Target, the chaperone protein HtpG from Pseudomonadota (possibly a single domain of it): MKGQETRGFQSEVKQLLHLMIHSLYSNKEIFLRELISNASDAADKLRFRALSNPDLYEGDGELRVRVSFDKDKRTLTIADNGVGMNRDEVIDHLGTIAKSGTKSFLESMGSDQAKDSQLIGQFGVGFYSAFIVADKVTVRTRAAGDKPENGVFWESAGEGEYTVADITKNDRGTEINLTPA

Starting binder, an antibody Fv: VH: QVQLQESGPGLVKPSETLSLTCTVSGGSIKNKGYSWGWIRQPPGKGLEWIGSIDPFGYTNYNPSLKSRVTISVDTSKNQFSLKMNSMTAADTAVYYCARDSKLPDPNNPNKDYYALAYWGQGTLVTVSS VL: QSALTQPPSVSGAPGQRVAISCTGSSANFGPGNYIHWYQQLPRTAPKLLIYGNSNRPSGVPDRFSGSQSGTSASLVITGLQPEDEADYFCQSAKFFPPNDVFGTGTKVTVL

Structure prediction before any mutation:
């Protein structure tokens, strides 16, 4: 892997992860809904952008969201062939919350599990719910219309840090692999 | 089953830094469902919460102690630690480590509480010249 | 932050009922704050007795009960036993962000 580096989680990400584990522990299945929703949103974003640039489909206009389980590896995979992410986007969204209003959002949390779940989805940080069920989360992604050599690897065991690197990913979109405890 | 054991010096000089370690056995400090806390009790007096840390590195401290406290975790040793700067005689106390555990509400399946369900035996730290 | 206020001591004969009050400010009792109670036998670490205002952990006898209203909480011991002689501490625990405040402690004496 090229350009591999290890980075610490942003303080606000640590706060959100703590909240998700402590607030959503009884509703572990929420992670799947949030990850599928993110994959669907990625497909919708590509469909919208492709209205003015059809080449973003890269010859495959059939948008897909897939959920699979590998019994031998004991891993759950959620994958899409949507808009994907470049390295800067991965760093901005995975291990960092690069959004205004994050402090206000976190301050409104902690009183009701159902309300918290809804707010997490509305604020667009549902990815982090993967850590409710997984000891390790791996993301492989490549932005639509970008070169296969500009794929991005992201991985964390949830110990306050993550690894990011460049990879080759021939297919556009995002693949998330969950390794359970 | 899970056991916590404090270790560190029993005597600290004024103005120096206290360093305590809590060793966890019978359970993993990586378990995301728990937080790990430090509490102290001056001799013959009540309990004072110092702070907590979780496996993601999220820390919270008692506002009155925050400027002099650092709590950290070492997952490779299954330990978490307390450092407290600028010790004075008023800091003489028994220091406890504890696990902040998730406990269900029997009447609401969507509600959980966090309480200090497991404690170490405590270690006396005396601040004296 | 100030400790929660508890009476310094209460006493009762075996079989009697005793109640321990725990009072604080709205900051300690508002939404997202929960009251826990701990029993501390002489020369031992505290033991969780009541959590989430009124719930008993497994192994705690049903003669112990907790309640909360307004800026006050109460621990009640019915059928007082000699082994209940201990110090009792309430705790206000904020769910998020975590912040814990203990009470001043109450010594229960069994006559």
């Amino acid at each position: 892997m090229k350009g591999q580096e290890t980075r610490g989680f942003q303080s606000e990400v640590k706060q959100l992860l703590h909240l998700m584990i402590h607030s959503l522990y009884s509703n572990k299945e929420i992670f799947l809904r949030e990850l599928i929703s993110n994959a669907s949103d990625a497909a919708d974003k590509l469909r919208f952008r492709a209205l003015s640039n059809p080449d973003l489909y890269e010859g495959d206009g059939e948008l897909r969201v897939r959920v699979s389980f590998d019994k031998d590896k004991r891993t759950l995979t959620i994958a899409d062939n949507g808009v994907g992410m470049n390295r800067d986007e991965v760093i901005d969204h995975l291990g960092t919350i690069a959004k205004s209003g994050t402090k206000s959002f976190l301050e409104s949390m902690g009183s009701d599990q159902a309300k918290d779940s809804q707010l997490i989805g509305q604020f667009g940080v549902g990815f982090y719910s993967a850590f409710i069920v997984a000891d390790k989360v791996t993301v492989r992604t490549r932005a639509a219309g970008d070169k296969p050599e500009n794929g991005v690897f992201w991985e964390s065991a949830g110990e306050g840090e993550y690894t990011v690197a460049d990879i080759t990913k021939n297919d556009r979109g995002t693949e998330i692999n969950l390794t359970p405890a | 089953q899970v056991q916590l054991q404090e270790s560190g010096p029993g005597l600290v000089k004024p103005s120096e830094t206290l360093s305590l370690t809590c060793t966890v056995s019978g359970g993993s400090i990586k378990n995301k469902g728990y937080s790990w806390g430090w509490i102290r009790q001056p001799p013959g007096k009540g309990l004072e919460w110092i702070g907590s840390i979780d496996p993601f590195g999220y820390t919270n401290y008692n506002p009155s102690l925050k400027s002099r406290v650092t709590i950290s975790v070492d997952t490779s040793k299954n330990q978490f630690s307390l450092k407290m700067n600028s010790m004075t005689a008023a800091d003489t106390a028994v220091y406890y480590c504890a696990r902040d555990s998730k406990l269900p509400d029997p009447n609401n399946p969507n509600k959980d509480y966090y309480a200090l369900a497991y404690w170490g035996q405590g270690t006396l730290v005396t601040v004296s010249s | 932050q100030s400790a929660l206020t508890q009476p310094p001591s209460v006493s009762g004969a075996p079989g009697q009922r005793v109640a321990i009050s725990c009072t604080g400010s709205s900051a300690n009792f508002g939404p997202g704050n929960y009251i826990h109670w701990y029993q501390q036998l002489p020369r031992t670490a505290p033991k969780l007795l009541i959590y989430g205002n009124s719930n008993r952990p497994s192994g705690v006898p049903d003669r112990f009960s907790g309640s909360q209203s307004g800026t006050s909480a109460s621990l009640v011991i019915t059928g007082l036993q000699p082994e209940d002689e201990a110090d009792y501490f309430c705790q206000s625990a904020k769910f998020f962000p975590p912040n814990d405040v203990f009470g001043t402690g109450t010594k229960v004496t069994v006559l």

The site centred on the target's helical stretch from Lys14 to Ser23, flanked by Phe131 to Asp135 and by loops around Gly110 and Glu159. At the start, VH Phe56, Tyr58 and Tyr114 and VL Phe95 and Phe96 lay against the helix, while VH Lys32 formed a salt bridge with target Asp135. Binder residues are marked VH or VL, and unmarked residues belong to the target. Numbering is sequential along each chain and follows no antibody scheme.

All structures and outcomes were computed, so they reflect predicted interface quality without experimental support.

## Round 1: VH Tyr114Asn

VH Tyr114Asn, in CDR-H3, made the binder inferior to the parent sequence (the best design so far) in predicted binding. The tyrosine had rested against His22 and hydrogen-bonded to both its side chain and its backbone. The variant could not be placed reliably, but asparagine was probably too short to do the same job. Tyrosine was kept.

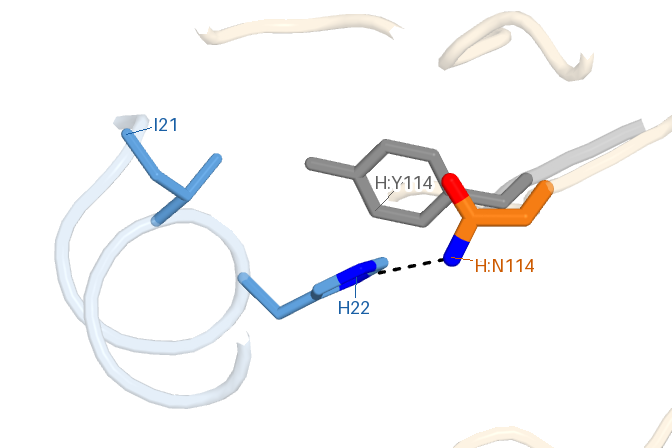
VH Tyr114Asn beside target Ile21 and His22, with the old side chain in gray, the new one in orange and target residues in blue. Throughout, dashed lines are the polar contacts of just the one model drawn; a bond that most other predictions lack is treated as absent in the text.

## Round 2: VL Phe96Tyr

Carrying VL Phe96Tyr in CDR-L3, the binder formed a weaker modelled interaction than the parent sequence. Phenylalanine had lain against Gln15, His18 and Leu19. An added hydroxyl may have suited this partly nonpolar surface poorly, though there was no trustworthy model of the variant to show it. The mutation was dropped.

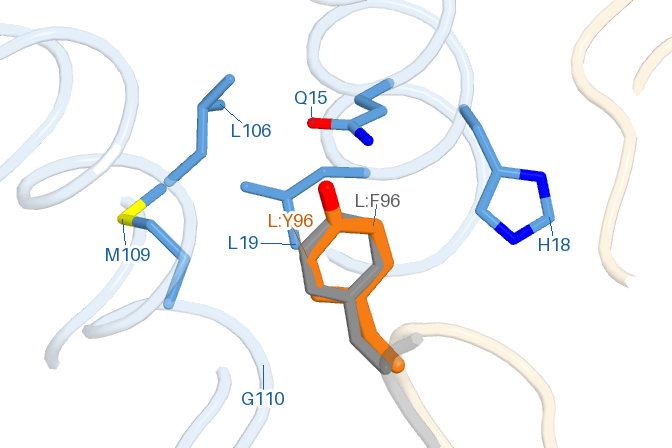
VL Phe96Tyr with target Gln15, His18, Leu19, Leu106, Met109 and Gly110.

## Round 3: VH Gly57Arg

VH Gly57Arg, in CDR-H2, was predicted to improve binding greatly. Glycine had only grazed Lys14, whereas arginine lay against Lys14, Glu159 and Gly160, and the neighbouring VH Phe56 gained contact with His18. The long side chain plausibly filled a gap between helix and loop while bringing positive charge near the acidic Glu159. This variant became the parent sequence.

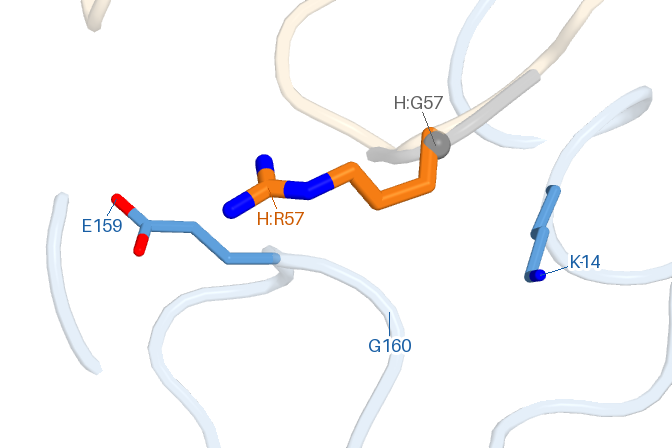
VH Gly57Arg with target Lys14, Glu159 and Gly160.

## Round 4: VL Phe96Tyr

The expected effect of VL Phe96Tyr, now alongside VH Arg57, was weaker binding. Phenylalanine in this parent contacted Gln15, His18, Leu19, Met109 and Gly110. Tyrosine gained a hydrogen bond to Gln15 but lost the packing against His18 and Met109. The polar contact apparently did not repay that loss, and phenylalanine stayed.

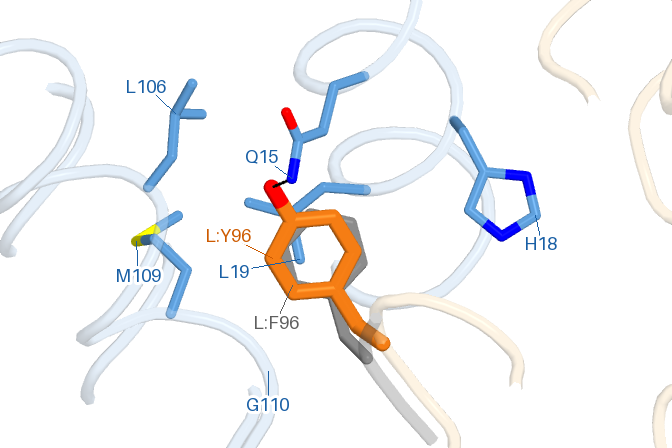
VL Phe96Tyr among target Gln15, His18, Leu19, Leu106, Met109 and Gly110.

## Round 5: VL Gly32Asn

VL Gly32Asn, in CDR-L1, left predicted binding about on par with the parent sequence. Glycine had brushed Gly110, and asparagine made only glancing contact with Gly110 and Ser111. Hydrogen bonds appeared elsewhere, from the VH Asn110 backbone to Gln113, VH Lys111 to Ser111 and VH Asp112 to Ser26. They brought no clear gain, perhaps because such bonds largely replace bonds to water. The mutation was not carried forward.

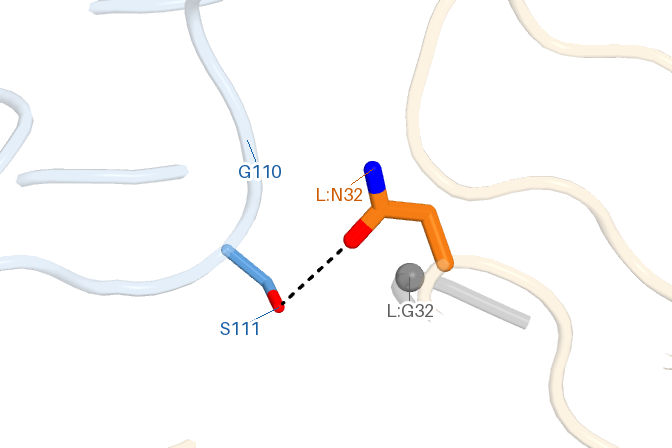
VL Gly32Asn with target Gly110 and Ser111.

## Round 6: VH Tyr58Val

With VH Tyr58Val in CDR-H2, the computed interaction was far weaker than that of the parent sequence. The tyrosine had spanned Lys14, Gln15 and His18, about a turn of the helix. The variant yielded no dependable complex. Valine is hydrophobic but short and branched, so it probably could not cover that surface, and it was discarded.

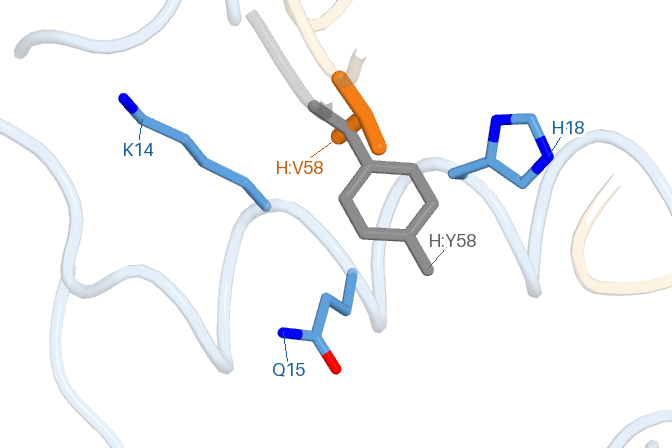
VH Tyr58Val with target Lys14, Gln15 and His18.

## Round 7: VH Tyr58Arg

VH Tyr58Arg was predicted to impair binding severely. Its position on the target remained uncertain. Arginine had the reach that valine lacked, but it offered no aromatic ring and would have put positive charge near Lys14, either of which might have hurt. The parent sequence was unchanged.

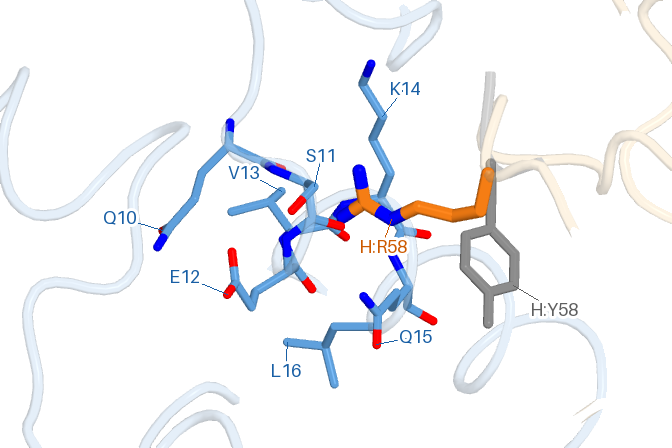
VH Tyr58Arg laid onto the earlier design's pose, with target residues Gln10 through Leu16.

## Round 8: VH Arg57Tyr

The predicted effect of VH Arg57Tyr was that binding got weaker. Tyrosine still met Glu159 and Gly160 but no longer lay against Lys14, and VH Phe56 lost its packing with His18. Bulk alone thus seemed insufficient here, with arginine's charge or flexibility the likely advantage. Arginine was retained.

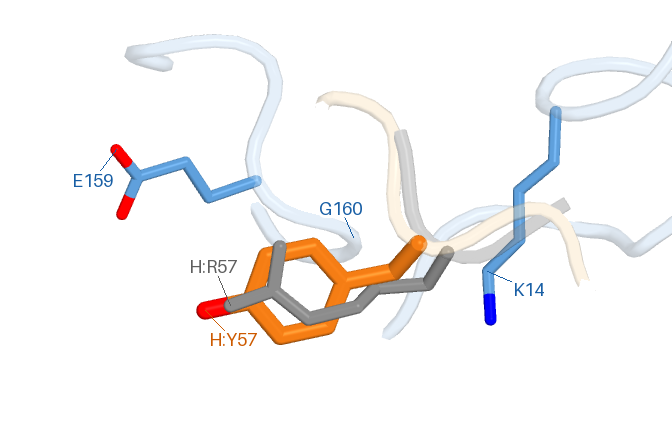
VH Arg57Tyr with target Lys14, Glu159 and Gly160.

## Round 9: VH Ser35Leu

In modelled binding, VH Ser35Leu in CDR-H1 put the binder roughly level with the parent sequence. Serine had scarcely reached His18 and His22, and leucine packed against both. VH Phe56 lost its own contact with His18, however, so the gain and loss may have cancelled. Serine stayed.

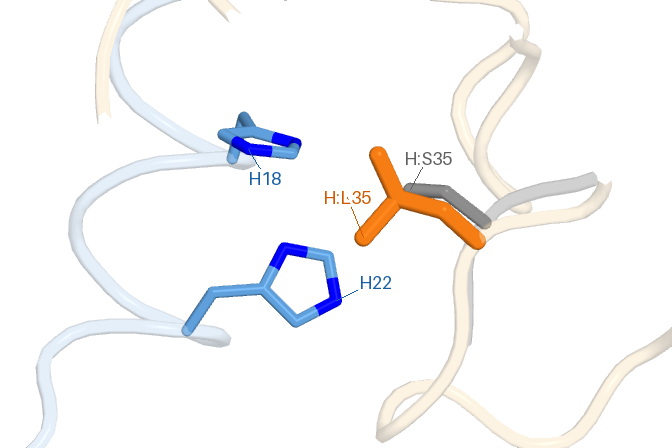
VH Ser35Leu with target His18 and His22.

## Round 10: VL Gly32His

Carrying VL Gly32His, the binder formed a predicted interaction that roughly matched that of the parent sequence. Histidine skimmed Glu107, Met109, Gly110 and Ser111 without settling against any of them. Like asparagine, it seemed to be tolerated at the rim while adding little, and it was not adopted.

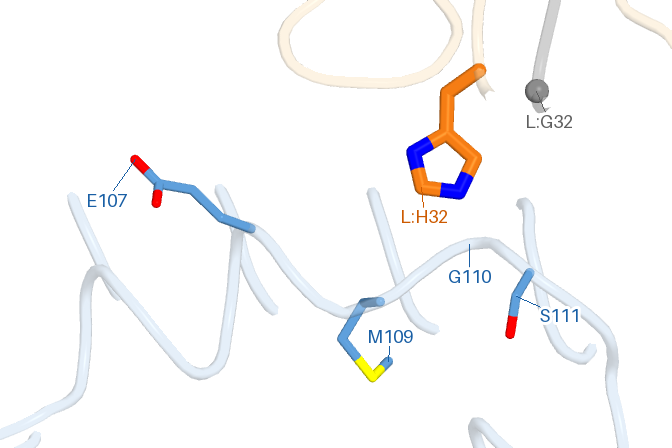
VL Gly32His with target Glu107, Met109, Gly110 and Ser111.

## Round 11: VH Tyr58Glu

VH Tyr58Glu sharply impaired computed binding. Glutamate might in principle have paired with Lys14, but no reliable bound arrangement emerged. Since both charges fared badly here, losing the ring's fit against Lys14, Gln15 and His18 seemed a likelier cause than charge itself. Tyrosine remained.

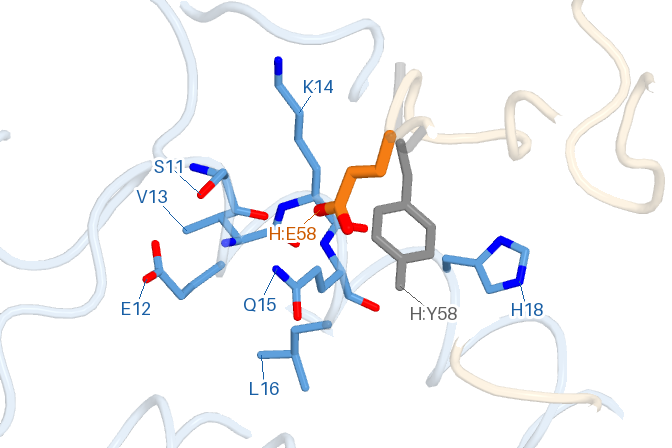
VH Tyr58Glu laid onto the earlier design's pose, with target Ser11 through Leu16 and His18.

## Round 12: VL Gly32Tyr

The expected effect of VL Gly32Tyr was much weaker binding. Tyrosine packed against Ser111, where glycine had only brushed Gly110, so the contacts did not explain the drop. Given that asparagine and histidine were tolerated, the larger ring may have exceeded the room available. Glycine was kept.

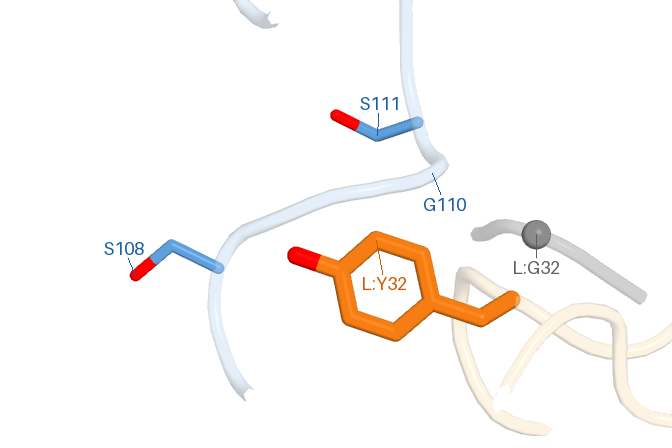
VL Gly32Tyr with target Ser108, Gly110 and Ser111.

## Round 13: VH Tyr58Pro

VH Tyr58Pro made the binder far inferior to the parent sequence in predicted binding. As with the other replacements here, the complex could not be modelled with confidence. Proline removed the aromatic surface that had covered Lys14, Gln15 and His18, and may also have distorted the CDR-H2 backbone. It was set aside.

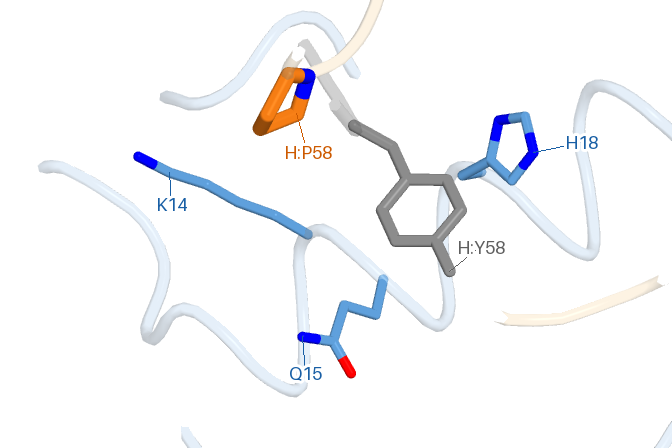
VH Tyr58Pro with target Lys14, Gln15 and His18.

## Round 14: VH Asn110Leu

With VH Asn110Leu in CDR-H3, the modelled interaction was weaker than that of the parent sequence. Asparagine had lightly touched Ser26 and Gln113, and leucine kept only a faint contact with Gln113. So small a change explained little, though a nonpolar side chain may have been ill suited to these polar neighbours. Asparagine stayed.

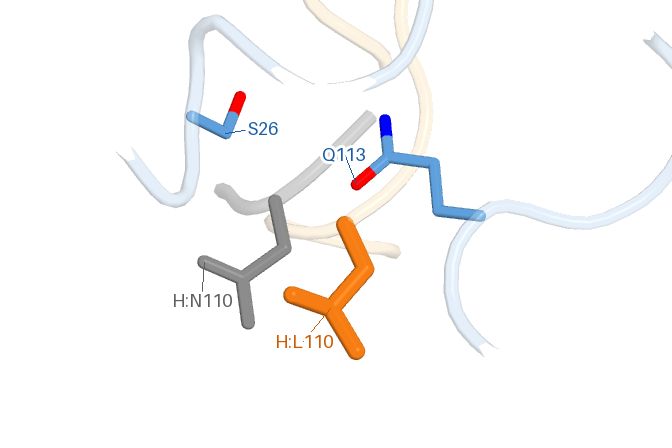
VH Asn110Leu with target Ser26 and Gln113.

## Round 15: VH Phe56Gly

VH Phe56Gly, in CDR-H2, was predicted to impair binding greatly. The ring had nestled against Leu17, His18, Ile21 and Gly158, whereas glycine merely grazed Lys14 and the loop from Gly158 to Gly160. The salt bridge from VH Lys32 to Asp135 also disappeared, as did the packing of VH Arg57 against Glu159. Phenylalanine therefore seemed to be a hydrophobic anchor that also positioned its neighbours, and it was retained.

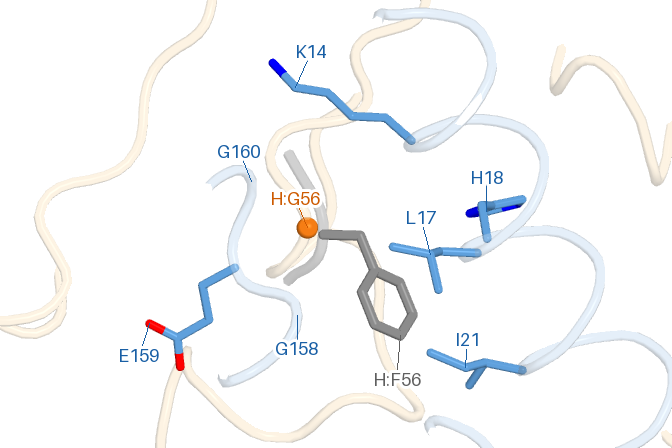
VH Phe56Gly with target Lys14, Leu17, His18, Ile21 and Gly158 through Gly160.

## Round 16: VH Gly33Ile

The predicted effect of VH Gly33Ile, in CDR-H1, was stronger binding. Glycine had hardly reached Ile21 and His22, while isoleucine packed against Ile21 and Tyr25, plausibly burying more nonpolar surface. Elsewhere, VH Asp112 gained hydrogen bonds to Ser26 and, through its backbone, to Gln113, and VL Pro31 came to rest against Ser111. VH Asp54 lost its packing with His18 but kept a hydrogen bond to it. The mutation was carried forward.

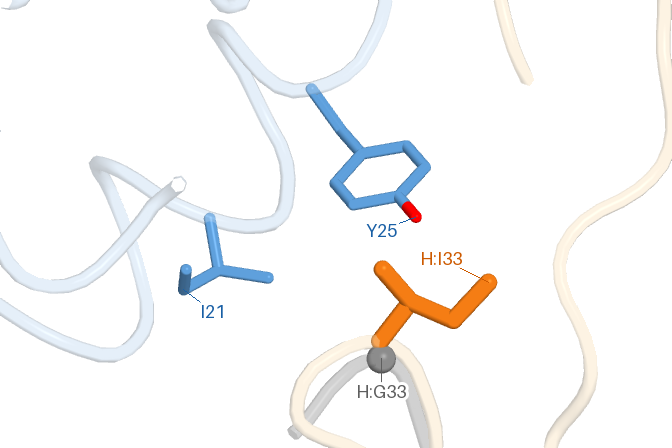
VH Gly33Ile with target Ile21 and Tyr25.

## The resulting design

The best design overall combined VH Gly57Arg and VH Gly33Ile. Its predicted binding was far better than that of the starting binder, and its interface was modelled with confidence.

Final sequence: VH: QVQLQESGPGLVKPSETLSLTCTVSGGSIKNKIYSWGWIRQPPGKGLEWIGSIDPFRYTNYNPSLKSRVTISVDTSKNQFSLKMNSMTAADTAVYYCARDSKLPDPNNPNKDYYALAYWGQGTLVTVSS VL: QSALTQPPSVSGAPGQRVAISCTGSSANFGPGNYIHWYQQLPRTAPKLLIYGNSNRPSGVPDRFSGSQSGTSASLVITGLQPEDEADYFCQSAKFFPPNDVFGTGTKVTVL

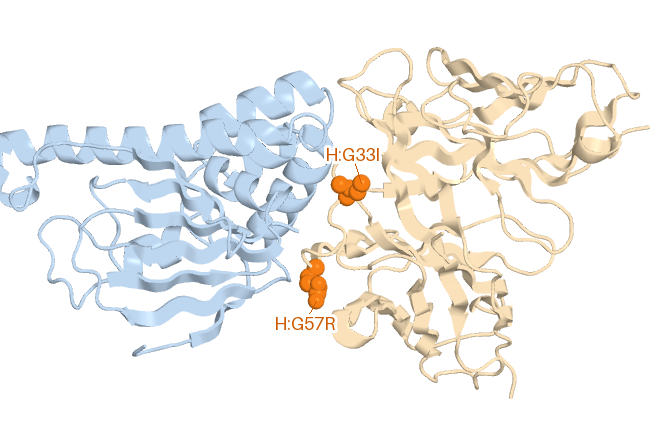
The whole final complex, with the target in pale blue, the binder in pale orange and the changed side chains, VH Ile33 and VH Arg57, as orange spheres.

## What this target wants from a binder

The predictions favored aromatic side chains along the target helix: VH Phe56 against Leu17 and Ile21, VH Tyr58 across Lys14, Gln15 and His18, VH Tyr114 at His22, and VL Phe96 against Leu19 and its neighbours. VH Lys32, VH Asp54, VL Phe95 and VL Pro98 also formed part of the interface, but their importance was not tested.

Both predicted gains came from replacing a VH glycine with a side chain suited to the nearby surface. VH position 33 favored hydrophobic isoleucine beside Ile21 and Tyr25. VH position 57 favored long, positively charged arginine, which formed a salt bridge with Glu159 in the final model.

The predictions weighed most heavily against removing the rings at VH positions 56 and 58, and against tyrosine at VL position 32. They also disfavored asparagine at VH 114, tyrosine in place of VH Arg57 or VL Phe96, and leucine at VH 110. Extra contact was not enough by itself: leucine at VH 35, and asparagine or histidine at VL 32, left predicted binding about where it was.